The target is dUTPase.

Target sequence: MNLKKLFELQRQLDERIEQEHPRQDGEDRLEKKILALAVEVGELANETRCFKFWSVKPPSEQAVILEEYADVLRFGLSIGLDILDEMYLDFFPFHWDNITRQFIEIFARIGELGFVIKTGGKRWIKYEYEQLMRLIFGLAPLLGFTWEQVMDAYLRKNAINYERQDSGVY

Starting binder sequence: MTKKEKLKKALEKIKEMAKNNASEYEVYKVAIEFLKELAKDSLEEAQEAYKQFEKIFDKYYKR

In silico complex, binder last:
Amino acid sequence: MNLKKLFELQRQLDERIEQEHPRQDGEDRLEKKILALAVEVGELANETRCFKFWSVKPPSEQAVILEEYADVLRFGLSIGLDILDEMYLDFFPFHWDNITRQFIEIFARIGELGFVIKTGGKRWIKYEYEQLMRLIFGLAPLLGFTWEQVMDAYLRKNAINYERQDSGVY
Amino acid sequence: MTKKEKLKKALEKIKEMAKNNASEYEVYKVAIEFLKELAKDSLEEAQEAYKQFEKIFDKYYKR
Repeated sequence: MNLKKLFELQRQLDERIEQEHPRQDGEDRLEKKILALAVEVGELANETRCFKFWSVKPPSEQAVILEEYADVLRFGLSIGLDILDEMYLDFFPFHWDNITRQFIEIFARIGELGFVIKTGGKRWIKYEYEQLMRLIFGLAPLLGFTWEQVMDAYLRKNAINYERQDSGVY
Repeated sequence: MTKKEKLKKALEKIKEMAKNNASEYEVYKVAIEFLKELAKDSLEEAQEAYKQFEKIFDKYYKR
């Protein structure tokens, strides 16, 4: 995994968003990004349909699931840019053997990260971020995606978001 | 027990753990659990308590 490249690409997008949508005085965009990440994780879970024991509908097409995964990744990287002093992370992707459990654990780590950010726990922010991101990255192979597929989807998604910011349509 | 007394006990516990070679992660888990209990009533008290925990972490888990 080349995290340095991913963060650099995300930084360029975030800077463009800031230029086109300057933050208002006192605006806390970090909390909004944390909520957005949680929403995108839920949307990804919906596309997998992993928890819908009451339905016989198959999961969405892999391309749709991969596109939603790229949204999750985008917000995860953007949060990292806001909270980390240095973009060096040292973790191994990790996944449980159950997709539903993986999503539950991701939601749990989102909550932990939000708590430590809120309490002023700067020492622990990097730790919680790494625990979250190792699960997000570990989700990719659990869903059947290779790193090459993830990178390609991220680049396509990043280009789409870049166009939407330019046009003012989002 | 008062919140102030509970905080003093928590600080003593994590300090003792650190002195006895507990990993930073193990001490962190104890500390954050206590901070969550404080935050149920007051975010400000949790933030102040964090500052005290941070001093212990800086002492024993410095880089």

All the structures and binding outcomes that follow are computed predictions, not laboratory measurements.

## Round 1: L35Y and K36I

We begin with two swaps on the binder's second helix, L35Y and K36I. L35 rests against the target's F115 and W124, while K36 lies along F115 and forms a salt bridge with the target's E112.

The variant is predicted to bind far more weakly, so the starting design remains the parent sequence. No reliable bound structure emerges. Isoleucine cannot make the salt bridge, and tyrosine may crowd the aromatic rings, but we cannot separate these effects.

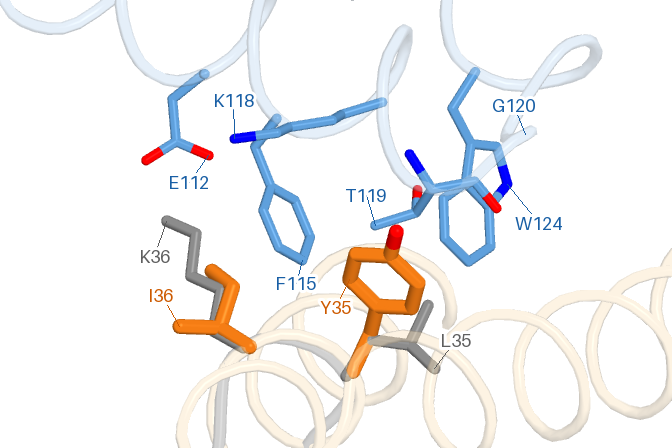
L35Y and K36I laid onto the earlier design's pose near E112, F115 and W124, with old side chains in gray, new ones in orange and target residues in blue. Here and below, any dashes link polar atoms that lie close in one sampled model; the discussion ignores those that don't recur across predictions.

## Round 2: Y50M and R63Q

Next come Y50M, on the third helix, and R63Q, at the binder's tail. Y50 covers the target's loop at G120, G121 and W124, and R63 has no lasting contact.

Together they are predicted to stabilize the complex, and both enter the parent sequence. M50 sits on G121, and Q63 just grazes the target's R123. The binder's E54 now reaches G121 and the backbone of K122, and its E24 meets W124, although A31 and L35 leave that ring. A flexible methionine may let the loop settle differently, but either swap could contribute.

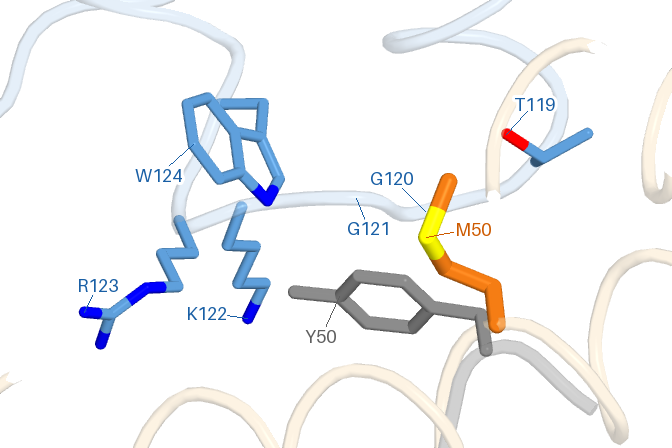
Y50M beside the target's G120, G121 and W124.

## Round 3: Q47N and E54D

Q47N and E54D each shorten a third-helix side chain by one carbon. Q47 touches the target's T119 and hydrogen-bonds to the backbone of K118. E54 lies against G121 and R123, bonding to the backbone of K122 and R123.

A large destabilization is predicted, and neither swap is kept. There is no dependable pose to inspect. Since the functional groups are unchanged, lost reach at one or both positions is a reasonable guess.

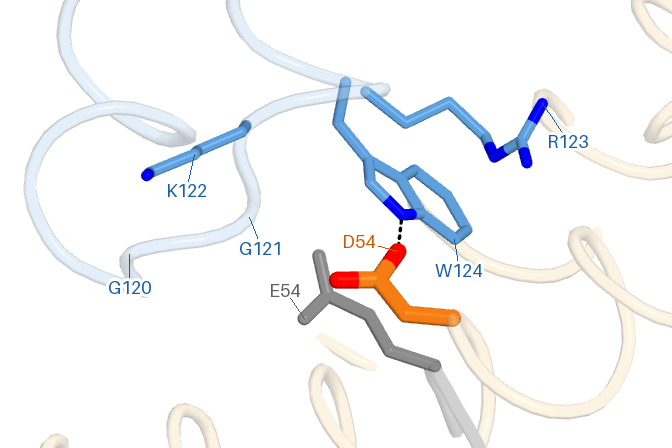
E54D near the target's G121, K122 and R123.

## Round 4: E54M

Now we have E54M alone. It removes the carboxylate that bonds to the target's backbone at K122 and R123, from a side chain that also leans on G121.

This design is predicted to bind more tightly and becomes the parent sequence. M54 lies across G121, R123 and W124. The binder's M50 also reaches W124, and its K62 backbone bonds to R123, while E24 stops packing against W124. Those glutamate hydrogen bonds are apparently dispensable. Methionine probably offers good nonpolar cover without the cost of stripping water from a charge.

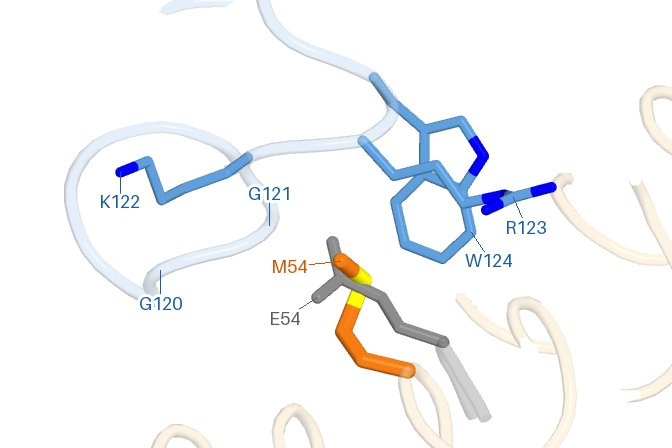
E54M with the target's G121, K122, R123 and W124.

## Round 5: L43Q

The swap L43Q puts a polar side chain on the third helix, where leucine rests against the target's K118.

The complex is predicted to be far less stable, so leucine stays. Yet Q43 still touches K118 and adds a hydrogen bond to its backbone, and the binder's A31 regains W124. These contacts do not explain the loss. Perhaps the hydrocarbon stem of the lysine simply favors a nonpolar neighbor.

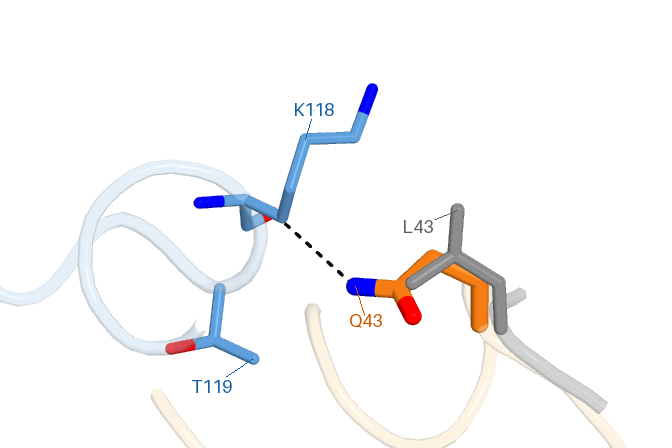
L43Q next to the target's K118 and T119.

## Round 6: Y28H

Back on the second helix, we come to Y28H. The tyrosine nestles against the target's W124 and Y127 and hydrogen-bonds to E128.

Histidine is predicted to make binding weaker, and the parent sequence stands. H28 retains W124 and the bond to E128, but no longer reaches Y127. The larger ring probably earns its place by spanning both aromatic residues.

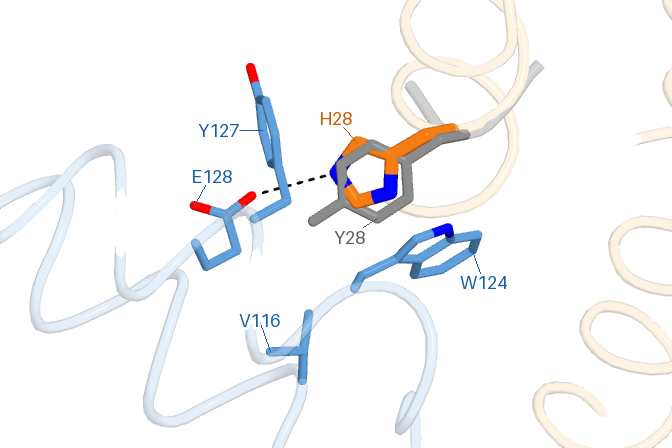
Y28H among the target's W124, Y127 and E128.

## Round 7: L43A and Y61A

L43A and Y61A trim two binder side chains to methyl groups. L43 touches the target's K118, and Y61, in the tail, bonds to R123 through its own backbone.

The pair is predicted to destabilize the complex severely and is dropped. No trustworthy pose is found. Losing nonpolar cover on K118 would fit round 5, although the tail swap may matter too.

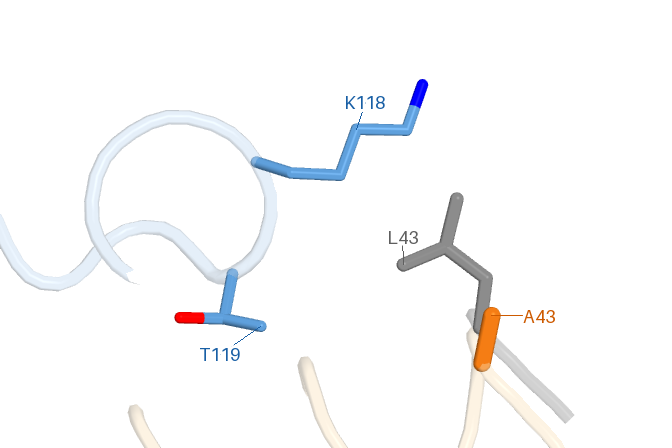
L43A by the target's K118 and T119.

## Round 8: M50Y

M50Y restores the original tyrosine, this time with M54 one helical turn away. The methionine it replaces touches the target's T119, G121 and W124.

Much weaker binding is predicted, so M50 remains. Y50 covers G120, G121 and W124 and even bonds to the backbone of G121. However, the binder's M54 loses G121, its K62 loses R123, and its E33 comes close to the like-charged target E112. The rigid ring may force a poorer overall fit, despite A31 and L35 returning to W124. Here, at least, we have isolated a preference for methionine.

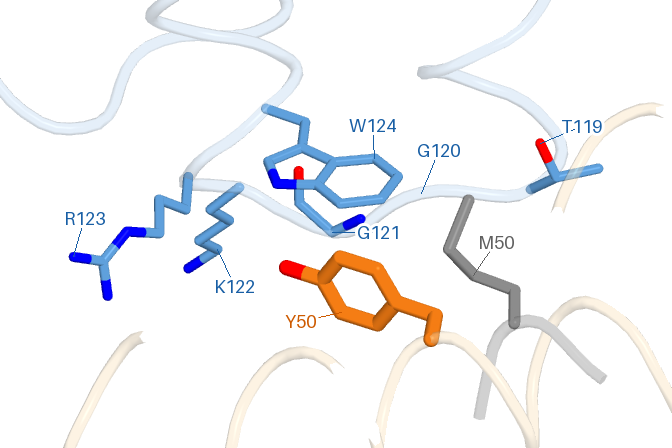
M50Y against the target's T119, G120, G121 and W124.

## Round 9: Y25R and F57R

Y25R and F57R exchange two aromatic rings for positive charges. On the second helix, Y25 touches the target's Y127. On the third, F57 lies against R123 and W124.

This variant is predicted to bind much more weakly and is set aside. The binder shifts position. R25 pairs with the target's E112 and E128 and touches W124 and Y127, while R57 pairs with E105 but approaches R101. Meanwhile the binder's E24, M54 and D58 all lose R123. The new salt bridges seem a poor trade for that original hold.

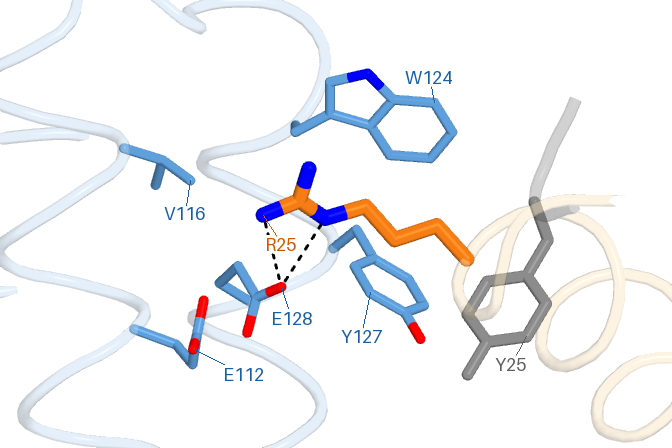
Y25R with the target's E112, W124, Y127 and E128.

## Round 10: Q47M and F57L

Consider Q47M and F57L, both on the third helix. Q47 touches the target's T119 and bonds to the backbone of K118, and F57 contacts R123 and W124.

Predicted stability is essentially unchanged, and we keep the existing parent sequence. M47 holds T119 without the hydrogen bond, L57 keeps both partners, and the binder's A31 meets W124. Unless the swaps offset each other, neither that bond nor an aromatic ring at 57 seems essential.

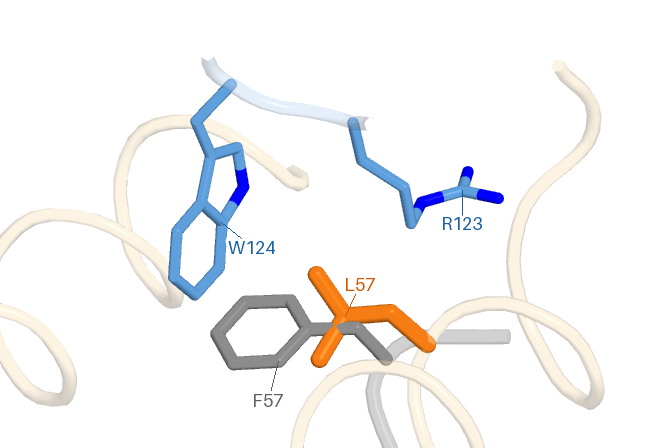
F57L beside the target's R123 and W124.

## Round 11: E24D and D58T

E24D and D58T alter the acids that form salt bridges with the target's R123, from the second and third helices respectively. E24 also hydrogen-bonds to W124.

The prediction is a sharply destabilized complex, so both original residues stay. D24 keeps its salt bridge but loses the bond to W124, and T58 makes no persistent contact. Leaving the arginine less well paired probably hurts, though the lost bond to tryptophan could share the blame.

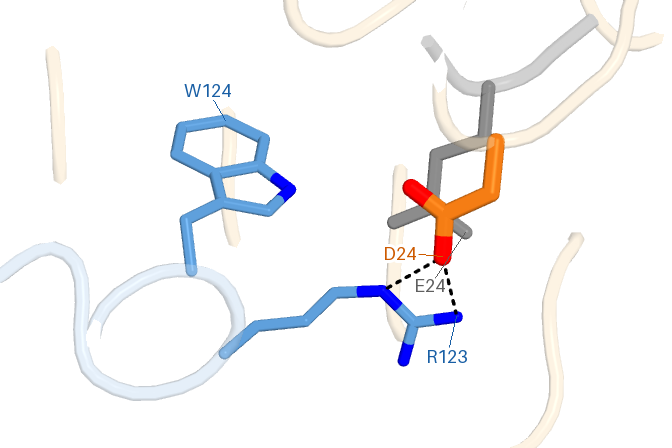
E24D near the target's R123 and W124.

## Round 12: E24F and M50Q

Here the swaps are E24F and M50Q. The binder's E24 engages the target's R123 and W124, while M50 covers T119, G121 and W124.

The design is predicted to bind more weakly, and neither swap carries forward. F24 lies against W124 and Y127, and Q50 against T119, G120 and W124. The binder's A31 and L35 gain W124 and its I32 gains V116, but F57 loses R123. The added packing apparently cannot offset the missing salt bridge, the more polar residue at 50, or both.

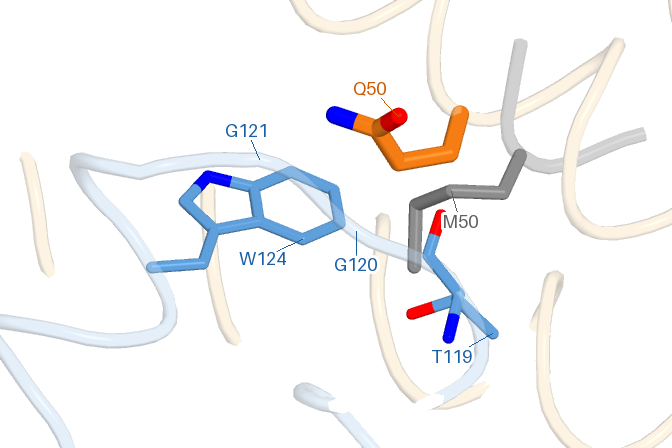
M50Q with the target's T119, G120, G121 and W124.

## Round 13: Y61R

Y61R changes a tail residue whose contact with the target's R123 is a hydrogen bond from the binder's backbone.

This one swap is predicted to destabilize the complex greatly, and tyrosine is retained. R61 has no stable contact. The binder's F57 loses R123 and W124, and M54 loses G121, while Y25 bonds to Y127 and both V27 and A31 meet W124. Tyrosine may hold this end of the binder in shape, so a side chain can matter even when the backbone makes the contact.

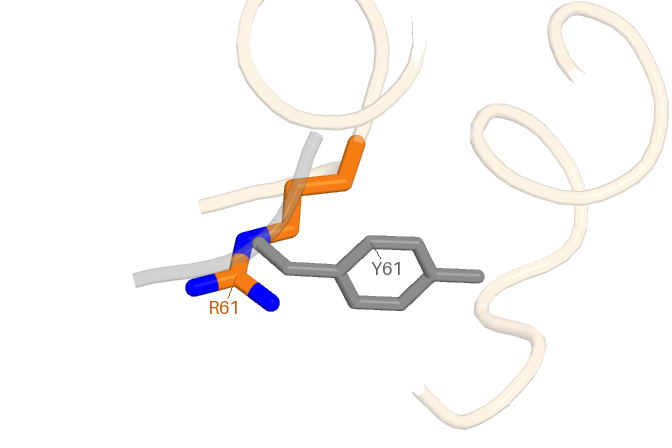
Y61R, with the old binder laid onto the new pose and no target residue near enough to draw.

## Round 14: A39G and M50E

We turn to A39G and M50E. On the second helix, A39 touches the target's F115, while M50 rests on T119, G121 and W124.

Binding is predicted to be far weaker, leaving the parent sequence as it is. No credible bound arrangement appears. Glycine removes a methyl group and can loosen a helix, and glutamate brings charge to an uncharged patch. Either could be responsible.

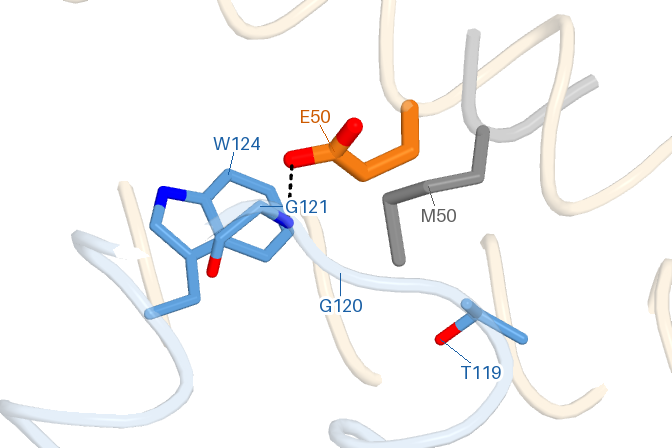
M50E near the target's T119, G121 and W124.

## Round 15: L35F and F57P

The next pair is L35F and F57P. L35 contacts the target's F115 from the second helix, and F57 contacts R123 and W124 from the third.

These swaps are predicted to destabilize the complex heavily and are discarded. F35 keeps F115, but P57 loses steady contact. The binder's E24 and F53 pick up W124, yet its Y61 and K62 both release R123, and its E33 nears the target's E112. Proline may distort the helix leading into the tail, though we cannot judge F35 separately.

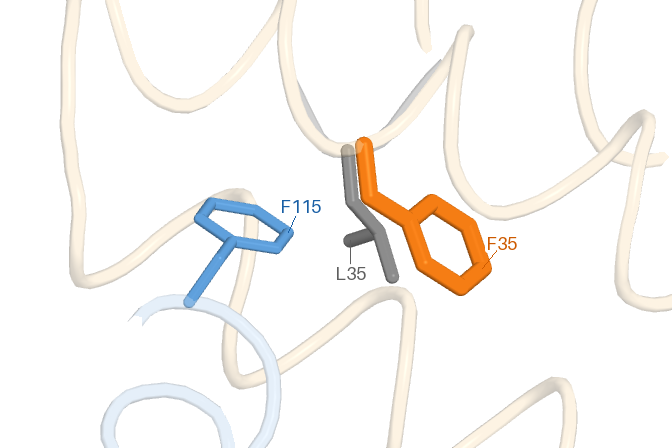
L35F beside the target's F115.

## Round 16: I32M and Y61H

I32M changes a second-helix residue that touches the target's F115. It comes with Y61H, where the tail's backbone bonds to R123.

The variant is predicted to bind far less tightly and is not adopted. M32 reaches both F115 and V116, and the binder's E24 packs against W124. But H61 only brushes R123, and K62 loses its bond to that arginine. A loosened tail would fit round 13, although M32 may contribute.

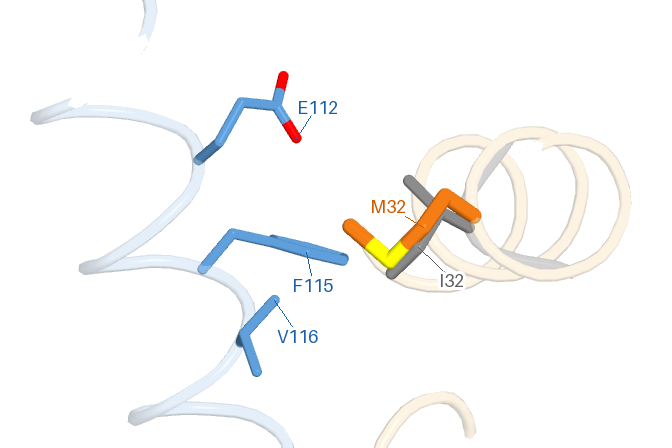
I32M by the target's E112, F115 and V116.

## Round 17: L43W and M50W

L43W and M50W place two tryptophans on the third helix. L43 rests on the target's K118, and M50 on T119, G121 and W124.

A major loss of stability is predicted, so the parent sequence is unchanged. No convincing pose results. Bulky rings may not fit this close to the target, which would agree with tyrosine at 50 in round 8, but neither swap is tested alone.

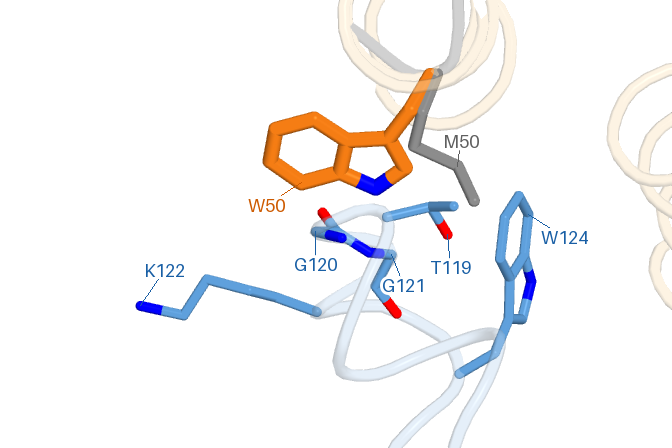
M50W laid onto the earlier design's pose near the target's T119, G121 and W124.

## Round 18: Y25L and F53I

Y25L and F53I replace two aromatic side chains with branched aliphatic ones. Y25 touches the target's Y127, while F53, on the third helix, has no consistent target contact.

The pair is predicted to stabilize the complex, and both swaps are kept. L25 maintains the contact with Y127, and I53 lightly touches W124. Such small contact changes do not explain the gain. Better packing within the binder is possible, and neither swap can take sole credit.

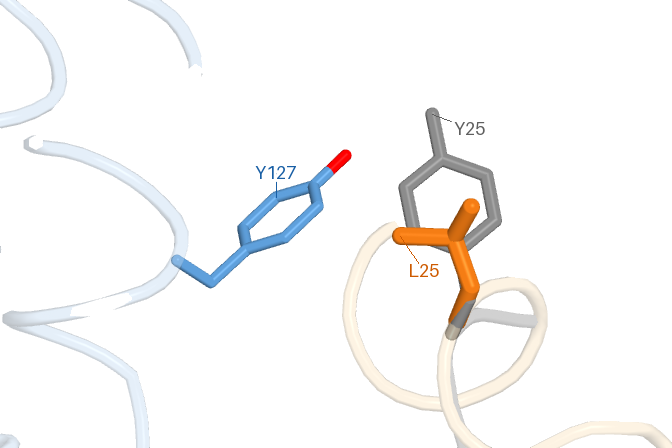
Y25L next to the target's Y127.

## The resulting design

The best design carries Y25L, Y50M, F53I, E54M and R63Q. It is predicted to bind far more tightly than the starting binder, with a confidently modelled interface.

Final binder sequence: MTKKEKLKKALEKIKEMAKNNASELEVYKVAIEFLKELAKDSLEEAQEAMKQIMKIFDKYYKQ

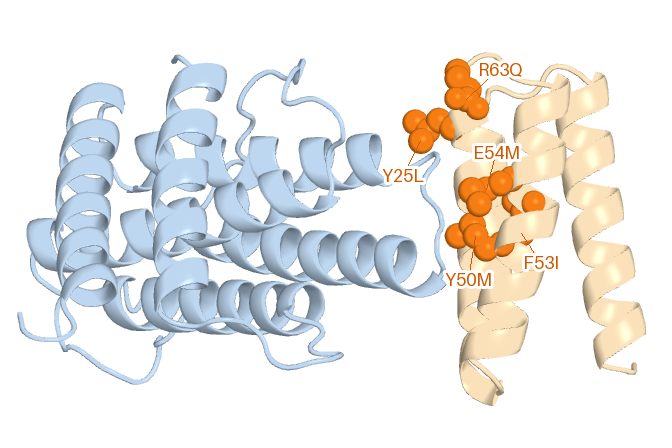
The whole final complex, with the target in pale blue, the binder in pale orange and side chains that differ from the start as orange spheres.

## What this target asks of a binder

The predictions favor nonpolar cover over the target's loop from G120 to W124, supplied by flexible methionines at binder positions 50 and 54. Position 57 takes phenylalanine, with leucine apparently tolerated. They also favor surrounding the target's R123 with the acids E24 and D58 and the tail's backbone, with tyrosine retained at 61.

On the second helix, the favored design has Y28 spanning the target's W124, Y127 and E128, and L25 against Y127. The binder's I32, L35 and A39 cover F115, while K36 pairs with E112, though none of these four is tested alone. On the third helix, position 43 prefers leucine against K118, and position 47 appears to accept glutamine or methionine against T119.

The clearest things to avoid are glutamine at 43, histidine at 28, tyrosine at 50 and arginine at 61. Paired swaps also caution against glycine or proline in the helices, tryptophans near the loop, and removing the acids around R123. In these predictions, an extra hydrogen bond or salt bridge seems a poor bargain when it disturbs the packing already in place.